# An antibody Fv against a bacterial PDZ domain

The target was a sequence from a bacterial PDZ domain-containing protein, and the binder was an antibody Fv, numbered here sequentially along each chain.

Target: MGQPRRFTVSLGVIPDYGYSGTGMRIDGVSPGKLAEKLGLQAGDIILQLGEFKFVDVMSYMQALGKFNPGAKAKLRIKRGTEEKEYDIQF

Starting design: VH: EVQLVESGGALVQPGRSLRLSCAASGFTGIISYMHWVRQAPGKGLEWVSGIKVRSGTTGYADSVKGRFTISRDNAKNSLYLQVNSLRAEDTALYYCVKRLGIPDDSYSDDSKPSYWGQGTLVTVSS VL: DIVMTQFPLSLPVTPGEPASISCRSSQSGLGSNANLLLDWYLQKPGQSPQLLIYLISNRASGVPDRFSGSGSGTDFTLKISRVEAEDVGVYYCMQGGVPGTFGQGTRLEIK

Modelled complex:
């Protein structure tokens, strides 16, 4: 969140700003938002949204700014050793 | 409303122990970090100890390692600091600090993710 | 531990003039984005510290827009575009991970 009100869409996650691995690990999900409805949970690592693959929190935030309400995308995450994919709509 | 209330500070002789407590209420987000921070009279802020909530990882400043132990009671929403073998240089106002996680969808400039108590005074006098 | 070094330690300023405070970490932070958990605090005389800036550049609720934060890697800056009398106090940068670290503080004074 480098910029106030810069984004018109979100997954509703809380990034783990201390995570040093590839992707964006989350500390949790916001109630009533898309990530919660999808069943994402603390410890999940978000790897890709649409065509954007993430190496860190900043790349995730930059990608998030490219989407508008109603946009459809494929979300890819890692949970433990398992990768999961979701077809989502903002 | 968010409230953090520290207690347990006292005037004690060197070598004694105290248990500092921090009671929290009113938080409506996910707490990511919990810290103890101290400030000696006329001095700057010094981080003492903390917890990364998701992992449970704890840490300590070198000046207190082996003497201080941080802990929490999630059921009571409380944070503790056991302070053993107190020295004159431990004299300080001890603050409880809790930091919320920041959602990826900030819709407002009104975020305030860090909350501080009023502090509890520990005085170690020989 | 990461050491946070502030410059200057003492900052006398004429009212209405800009001010700039630097903070440098001894190494990249513990996270994936070197010191992203970089917050700035102001401690006014006789008060508890108050949050000004979180995550390098985000103003906390109620903080005037004359305050701004920037930086990356190991180098971070707090700027005040026009200093007012109410800005007097000690400014601290903080790396907020575990372990955490504060800078030494910068005392801002009206000259």
């Amino acid at each position: 969140m480098g910029q106030p009100r810069r984004f018109t869409v979100s997954l509703g996650v809380i990034p783990d700003y201390g995570y040093s691995g590839t992707g964006m690990r989350i500390d949790g999900v916001s109630p009533g938002k898309l990530a919660e409805k999808l069943g994402l949970q603390a410890g999940d690592i978000i790897l890709q949204l649409g065509e954007f693959k993430f190496v860190d929190v900043m790349s995730y935030m930059q990608a998030l700014g490219k989407f508008n309400p109603g946009a459809k995308a494929k979300l890819r995450i890692k949970r433990g050793t398992e990768e999961k994919e979701y077809d989502i709509q903002f | 409303e968010v409230q953090l209330v520290e207690s347990g500070g006292a005037l004690v002789q060197p070598g004694r122990s105290l248990r500092l407590s921090c009671a929290a209420s009113g938080f409506t987000g996910i707490i990511s970090y919990m810290h103890w921070v101290r400030q000696a009279p006329g001095k700057g802020l010094e981080w003492v100890s903390g917890i990364k909530v998701r992992s449970g990882t704890t840490g300590y400043a070198d000046s207190v390692k082996g003497r201080f132990t941080i802990s929490r009671d999630n059921a009571k929403n409380s944070l503790y600091l056991q302070v053993n073998s107190l020295r004159a240089e431990d004299t300080a106002l001890y603050y409880c600090v809790k930091r919320l996680g920041i959602p990826d969808d900030s819709y407002s400039d009104d975020s305030k993710p860090s909350y501080w108590g009023q502090g509890t005074l520990v005085t170690v006098s020989s | 531990d990461i050491v946070m070094t502030q410059f200057p330690l003492s900052l006398p300023v004429t009212p209405g003039e800009p001010a700039s405070i630097s903070c440098r970490s001894s190494q990249s932070g513990l996270g994936s984005n070197a010191n992203l958990l970089l917050d700035w605090y102001l401690q006014k005389p006789g008060q508890s510290p108050q949050l000004l800036i979180y995550l390098i550049s985000n103003r906390a609720s109620g903080v005037p827009d004359r305050f701004s934060g920037s930086g990356s890697g190991t180098d971070f800056t707090l700027k005040i575009s026009r200093v007012e009398a109410e800005d007097v106090g000690v400014y601290y940068c903080m790396q907020g991970g575990v372990p955490g670290t504060f800078g030494q503080g910068t005392r801002l004074e009206i000259k």

The site on the target took in the strands around Ile14 and Asp27, the loop carrying Asp16 and Tyr17, and a helical face with Val57, Met58 and Met61. At the start, heavy-chain Lys52 and Arg54 formed salt bridges with target Asp16 and Asp27, and light-chain leucines gathered around target Tyr17. Heavy-chain Asp104 hydrogen-bonded to the target's backbone from Leu11 to Val13 and to its Tyr60.

The structures and all effects on binding described here were computed, not measured. Each round was compared with the working design, the best one up to that point.

## The light-chain side of the site

Round 1 made the light-chain swaps L36S+L55I, in CDR-L1 and CDR-L2, and was predicted to impair binding. Both leucines had rested against target Tyr17. In a shifted pose, Ile55 kept that contact and added target Met58 and Met61, while Ser36 left the ring and only grazed target Asp56 to Met58. A small polar side chain is poor cover for an aromatic ring, though the paired swaps could not be judged separately.

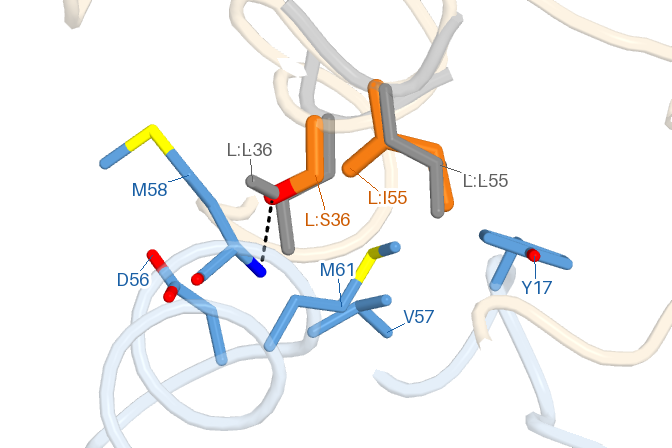
Light-chain L36S+L55I near target Tyr17, Met58 and Met61, with old side chains in gray, new ones in orange and target residues in blue. Each close-up shows one of several predicted models, with close polar atoms joined by dashes; a bond that most other predictions lack is treated as absent in the text.

With light-chain N58W, in CDR-L2, predicted affinity fell in round 2. The asparagine had no lasting contact, whereas the tryptophan lay against target Pro4 and Arg5. The pose moved as well, so this peripheral contact may have come at the expense of the fit elsewhere.

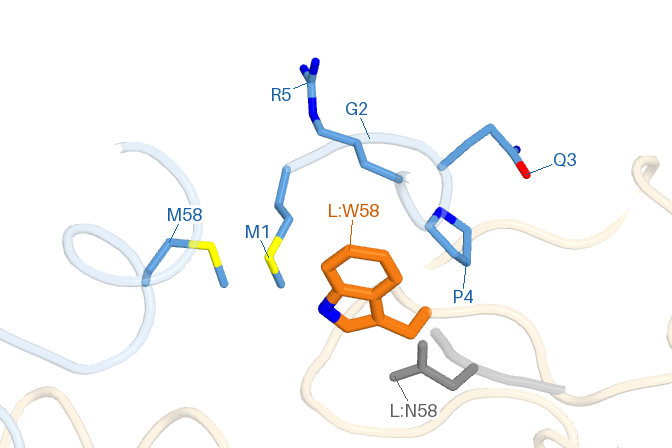
Light-chain N58W beside target Pro4 and Arg5.

## The heavy-chain loops and their neighbours

Round 3 combined heavy-chain I102F+S108R in CDR-H3 and scored far below the working design. Phe102, like the isoleucine, only brushed target Ile14, Pro15 and Tyr17, and position 108 had no stable partner before or after. The contacts did not explain so large a drop.

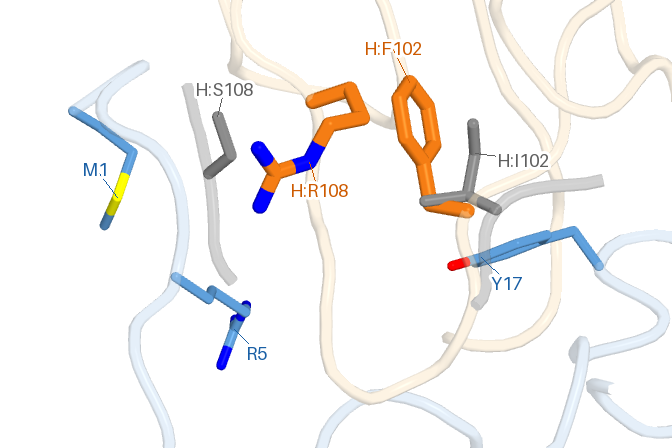
Heavy-chain I102F+S108R with target Arg5 and Tyr17.

In round 4, heavy-chain K52S in CDR-H2 made the modelled interaction much weaker. The lysine had bridged to target Asp16 and Asp27; serine, short and uncharged, hardly reached Asp27. The Fv shifted, gaining contacts through heavy-chain Val53 and Ile102 but separating light-chain Leu55 from target Tyr17. The acidic pair seemed to need a well-placed positive charge.

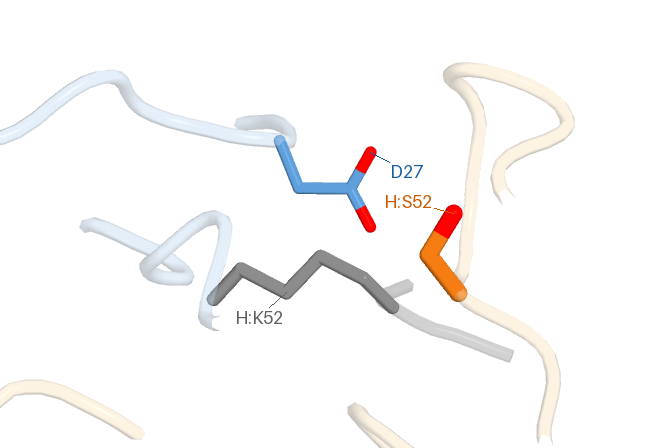
Heavy-chain K52S next to target Asp27.

Heavy-chain S106D, in CDR-H3, underperformed in silico in round 5. The serine had only grazed target Arg5, and the aspartate lay against target Phe7, while CDR-L1 gained contacts with target Tyr17 and Met58. Those gains left the result unexplained, although a carboxylate on an aromatic ring may lose solvation without finding a polar partner.

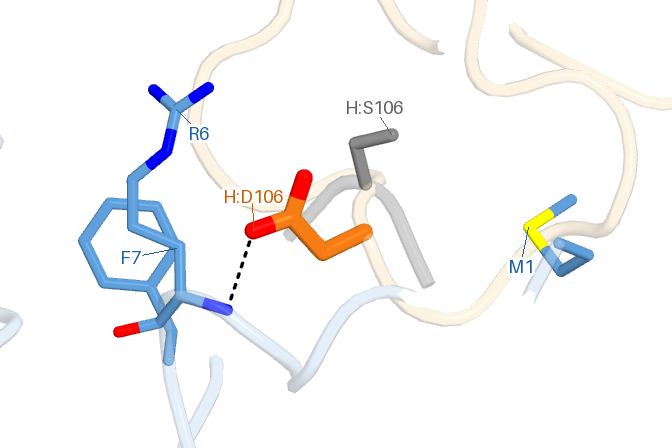
Heavy-chain S106D near target Arg6 and Phe7.

Round 6 placed heavy-chain S32R in CDR-H1, and predicted affinity fell sharply. The serine had hydrogen-bonded to target Asp27. Despite its complementary charge, the arginine merely leaned on that aspartate, the pose moved, and heavy-chain Lys52 lost its own salt bridge to it. The position apparently suited a small hydrogen-bond donor better than a bulky residue.

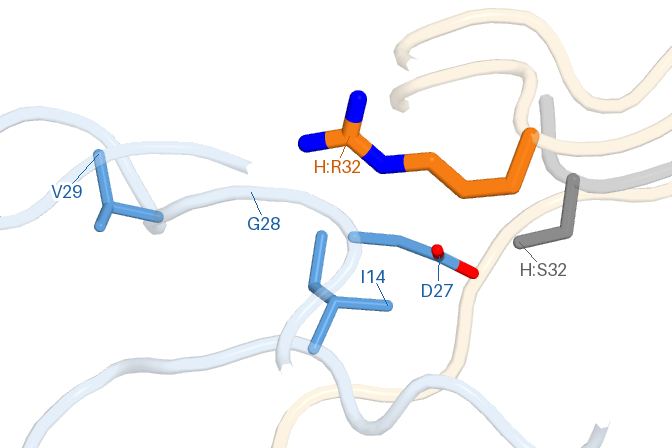
Heavy-chain S32R among target Ile14, Asp27 and Gly28.

## Across the Asp16 and Tyr17 loop

Round 7 paired heavy-chain I30K, in CDR-H1, with light-chain L36F, and the design scored below the working one. Lys30 lay against target Ile14 and Phe36 against target Tyr17, as their predecessors had, but in an altered pose. A charge beside a hydrophobic residue or the bulk of the new ring could have been responsible; the contacts did not say.

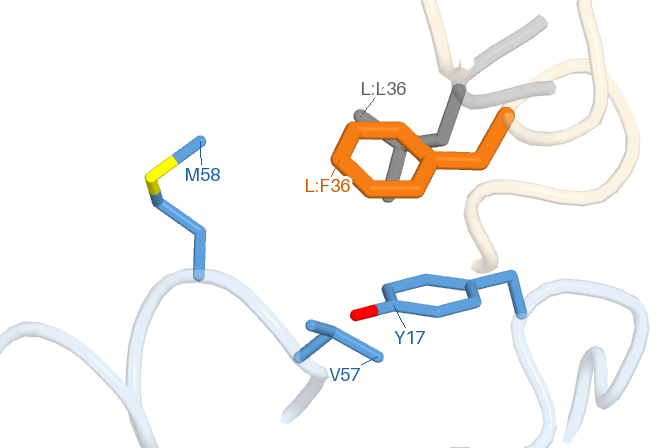
Light-chain L36F with target Tyr17, Val57 and Met58.

Heavy-chain K52R + light-chain L36F weakened the modelled interaction in round 8. Phe36 extended its packing from target Tyr17 to Val57 and Met58. Arg52, however, gave up the salt bridges to target Asp16 and Asp27 and hydrogen-bonded to the backbone of target Gly18 as the pose shifted. With the light chain also changed, the cause was uncertain, but keeping the charge had not kept the bridges.

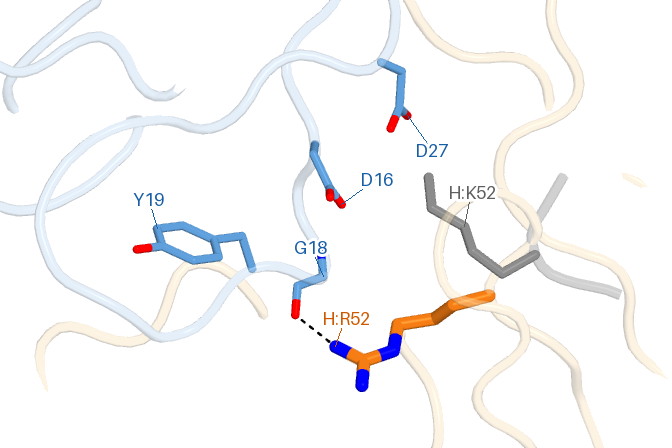
Heavy-chain K52R near target Asp16, Gly18 and Asp27.

## CDR-H3 between strand and helix

In round 9, heavy-chain P103I was predicted to impair binding severely. The proline had sat lightly over target Val13 to Pro15 and Ser30. Isoleucine packed more firmly, on target Pro15 and Met61, but the pose changed. Proline restricts the backbone, and its value may have lain in shaping the loop just ahead of heavy-chain Asp104.

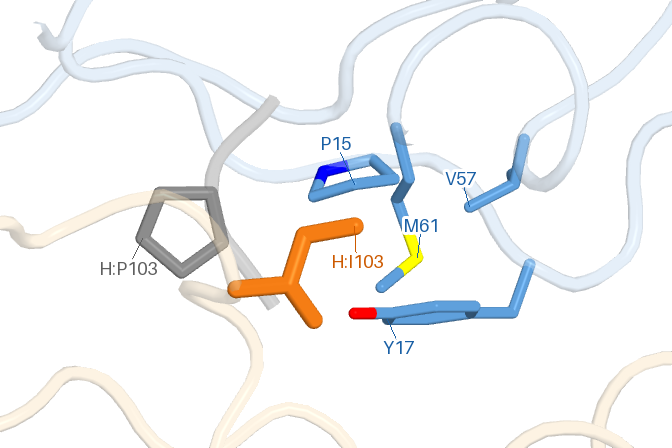
Heavy-chain P103I with target Pro15 and Met61.

Round 10 tried heavy-chain P103L, which also scored far below the working design. Leucine made only glancing contact with target Ile14, Pro15 and Tyr17. In the shifted pose, heavy-chain Asp104 lost its hydrogen bonds to the target's Leu11 backbone and Tyr60, finding Ser30 instead, and heavy-chain Asp105 lost its salt bridge to target Lys33. This again suggested that the proline positioned its acidic neighbours.

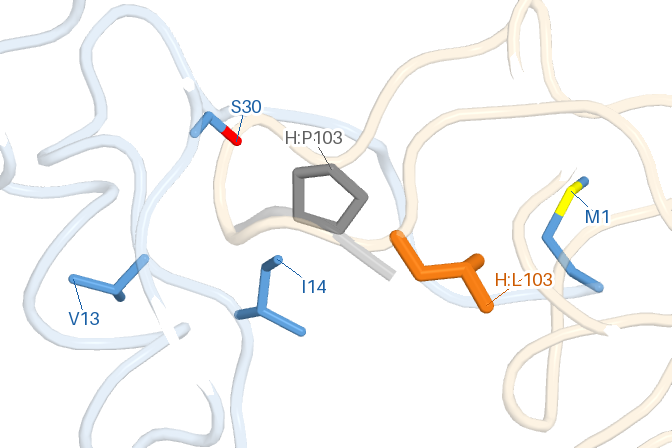
Heavy-chain P103L near target Val13, Ile14 and Ser30.

Predicted affinity dropped steeply with heavy-chain G101S in round 11. The glycine had just touched target Ile14, and the serine did little more, also brushing Pro15. The contacts offered no explanation; the loop may have needed a backbone conformation or close spacing that only glycine allows.

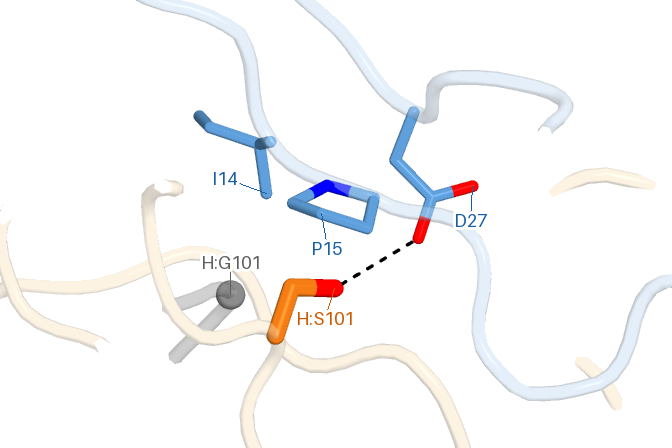
Heavy-chain G101S beside target Ile14 and Pro15.

Round 12 introduced heavy-chain Y107W, and the modelled interaction got stronger. The tyrosine had made only slight contact with target Arg5. With the pose adjusted, the tryptophan settled against target Tyr17, Met58 and Met61. A broad indole suits an aromatic ring and flexible methionines, which probably accounted for the gain. This became the working design.

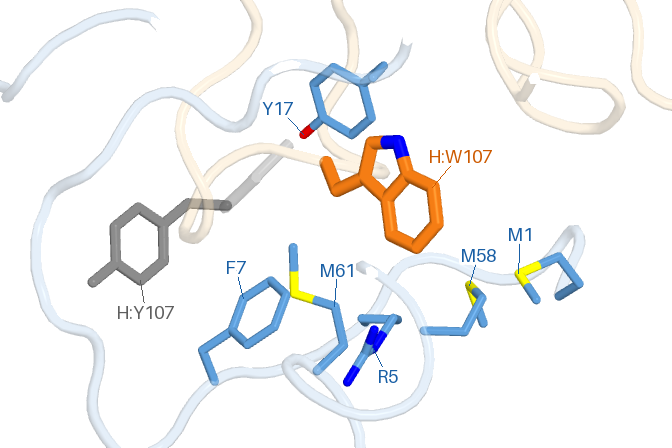
Heavy-chain Y107W with target Arg5, Tyr17, Met58 and Met61.

## Around Ile14 and Tyr17

Round 13, heavy-chain I30M + light-chain L36E, underperformed badly in silico. Met30 kept the contact with target Ile14 and added Asp27. Leu36 had by then been packing on target Tyr17 and Val57, and the glutamate traded this for a position near the like charge of target Asp56. The pose moved, and packing on target Tyr60 and Gly18 was lost. Repulsion and lost hydrophobic cover were plausible causes, though neither swap was tested alone.

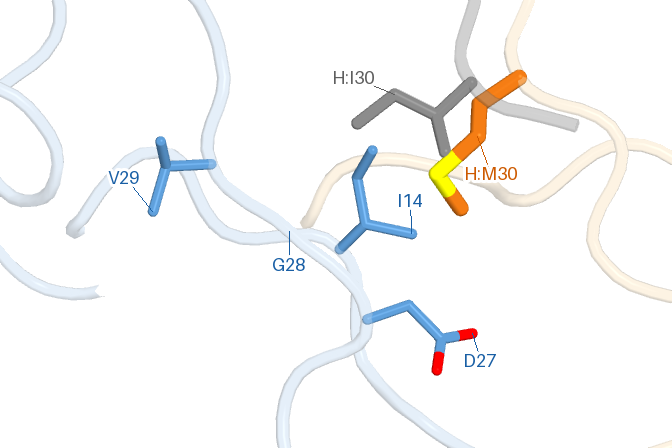
Heavy-chain I30M near target Ile14 and Asp27.

Heavy-chain P103E + light-chain L36V lowered predicted affinity in round 14. In place of the proline's packing on target Ile14, Glu103 hydrogen-bonded to target Ser30 and formed a salt bridge with Lys33. Val36 stayed on target Tyr17 and exchanged Val57 for Met58, while light-chain Leu37 left target Gly18. The new polar bonds may not have repaid the loss of the proline's rigidity, but the valine could also have contributed.

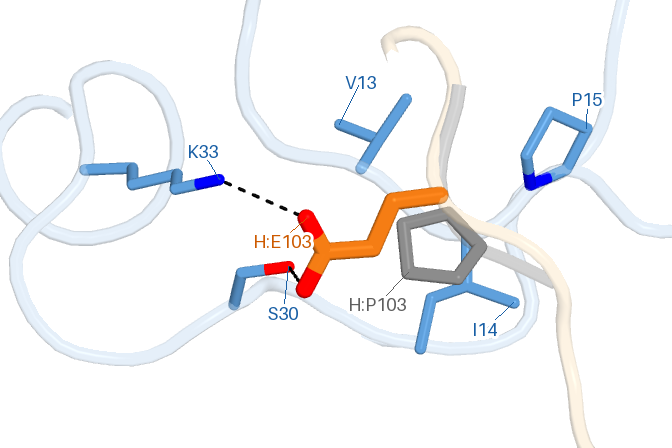
Heavy-chain P103E with target Ile14, Ser30 and Lys33.

In round 15, heavy-chain S32F+I102V scored below the working design. Ile102 had come to pack on target Tyr17 and hydrogen-bond to it through its own backbone, and valine preserved both interactions. Phe32 replaced the serine's hydrogen bond to target Asp27 with simple packing, and light-chain Leu37 again left target Gly18. The lost bond, echoing round 6, was the likelier liability.

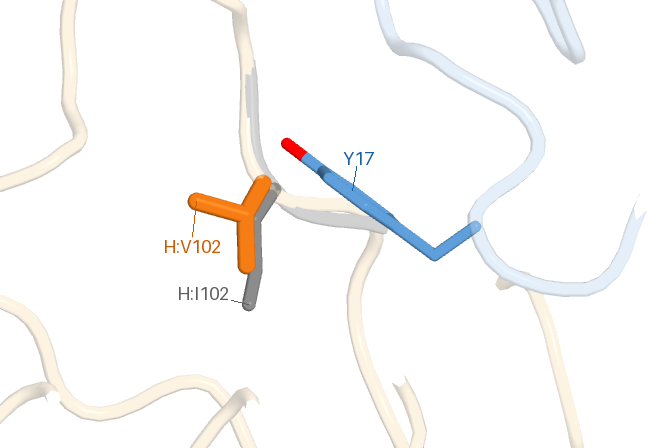
Heavy-chain I102V beside target Tyr17.

Round 16 joined heavy-chain I102V to light-chain G97L, in CDR-L3, and was predicted to improve binding. Val102 again kept the isoleucine's interactions with target Tyr17. Gly97 had no persistent contact, but leucine reached target Gly18, and light-chain Ala34 gained packing on target Ser20. A glycine leaves its backbone open to such an approach, so the leucine may have filled a gap, although its effect was not isolated. Both swaps entered the working design.

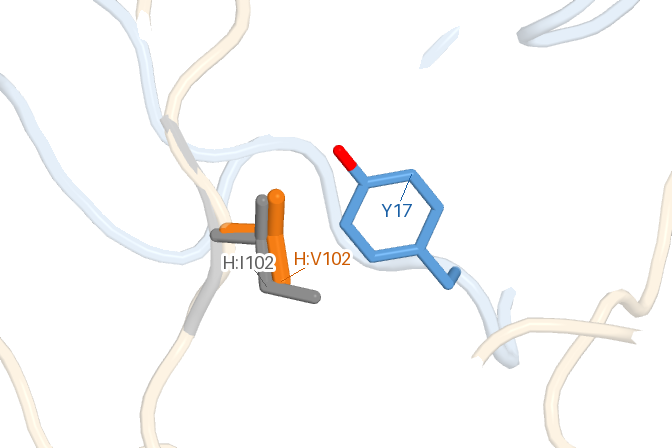
Heavy-chain I102V with target Tyr17.

With heavy-chain G101Q in round 17, the modelled interaction became far weaker. Glutamine pressed on target Ile14, which glycine had only skimmed, and the pose shifted. Heavy-chain Ser32 lost its hydrogen bond to target Asp27, heavy-chain Ile30 and Arg54 lost packing, and heavy-chain Lys52 came near the like charge of target Arg25. Together with G101S, this suggested that the position tolerated side chains poorly.

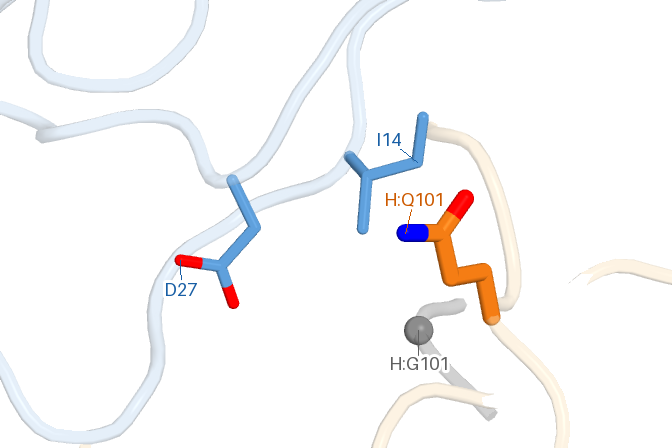
Heavy-chain G101Q near target Ile14 and Asp27.

## The interface as a whole

The best design came from round 16 and carried heavy-chain I102V+Y107W and light-chain G97L. It scored far above the start in silico, with a confidently predicted interface.

Final design: VH: EVQLVESGGALVQPGRSLRLSCAASGFTGIISYMHWVRQAPGKGLEWVSGIKVRSGTTGYADSVKGRFTISRDNAKNSLYLQVNSLRAEDTALYYCVKRLGVPDDSWSDDSKPSYWGQGTLVTVSS VL: DIVMTQFPLSLPVTPGEPASISCRSSQSGLGSNANLLLDWYLQKPGQSPQLLIYLISNRASGVPDRFSGSGSGTDFTLKISRVEAEDVGVYYCMQGLVPGTFGQGTRLEIK

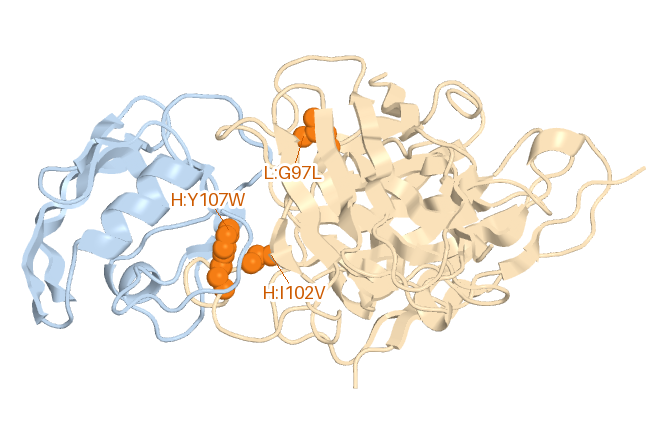
The final complex, with the target in pale blue, the binder in pale orange and the side chains that differ from the start as orange spheres.

The predictions favored hydrophobic cover around target Tyr17 and the adjoining helix. Tryptophan at heavy-chain 107 was the only swap shown to help on its own, and in the final model it packed on target Tyr17 and Met61 and hydrogen-bonded to the tyrosine. Leucines at light-chain 36, 37 and 55 and a small aliphatic residue at heavy-chain 102 completed that cover, with light-chain Leu97 on target Gly18.

On the polar side, the models favored lysine at heavy-chain 52 for target Asp16 and Asp27, and serine at heavy-chain 32 for Asp27. Heavy-chain Arg54 on the same acidic pair, Asp104 on the target's Leu11 to Val13 backbone and Asp105 on target Lys33 also carried the interface, though none was swapped.

The predictions argued against replacing heavy-chain Gly101 or Pro103, putting bulk at heavy-chain 32 and, less certainly, placing an acid at light-chain 36 near target Asp56. Added contacts tended to be favored only where they left the existing polar network and the packing around target Tyr17 intact.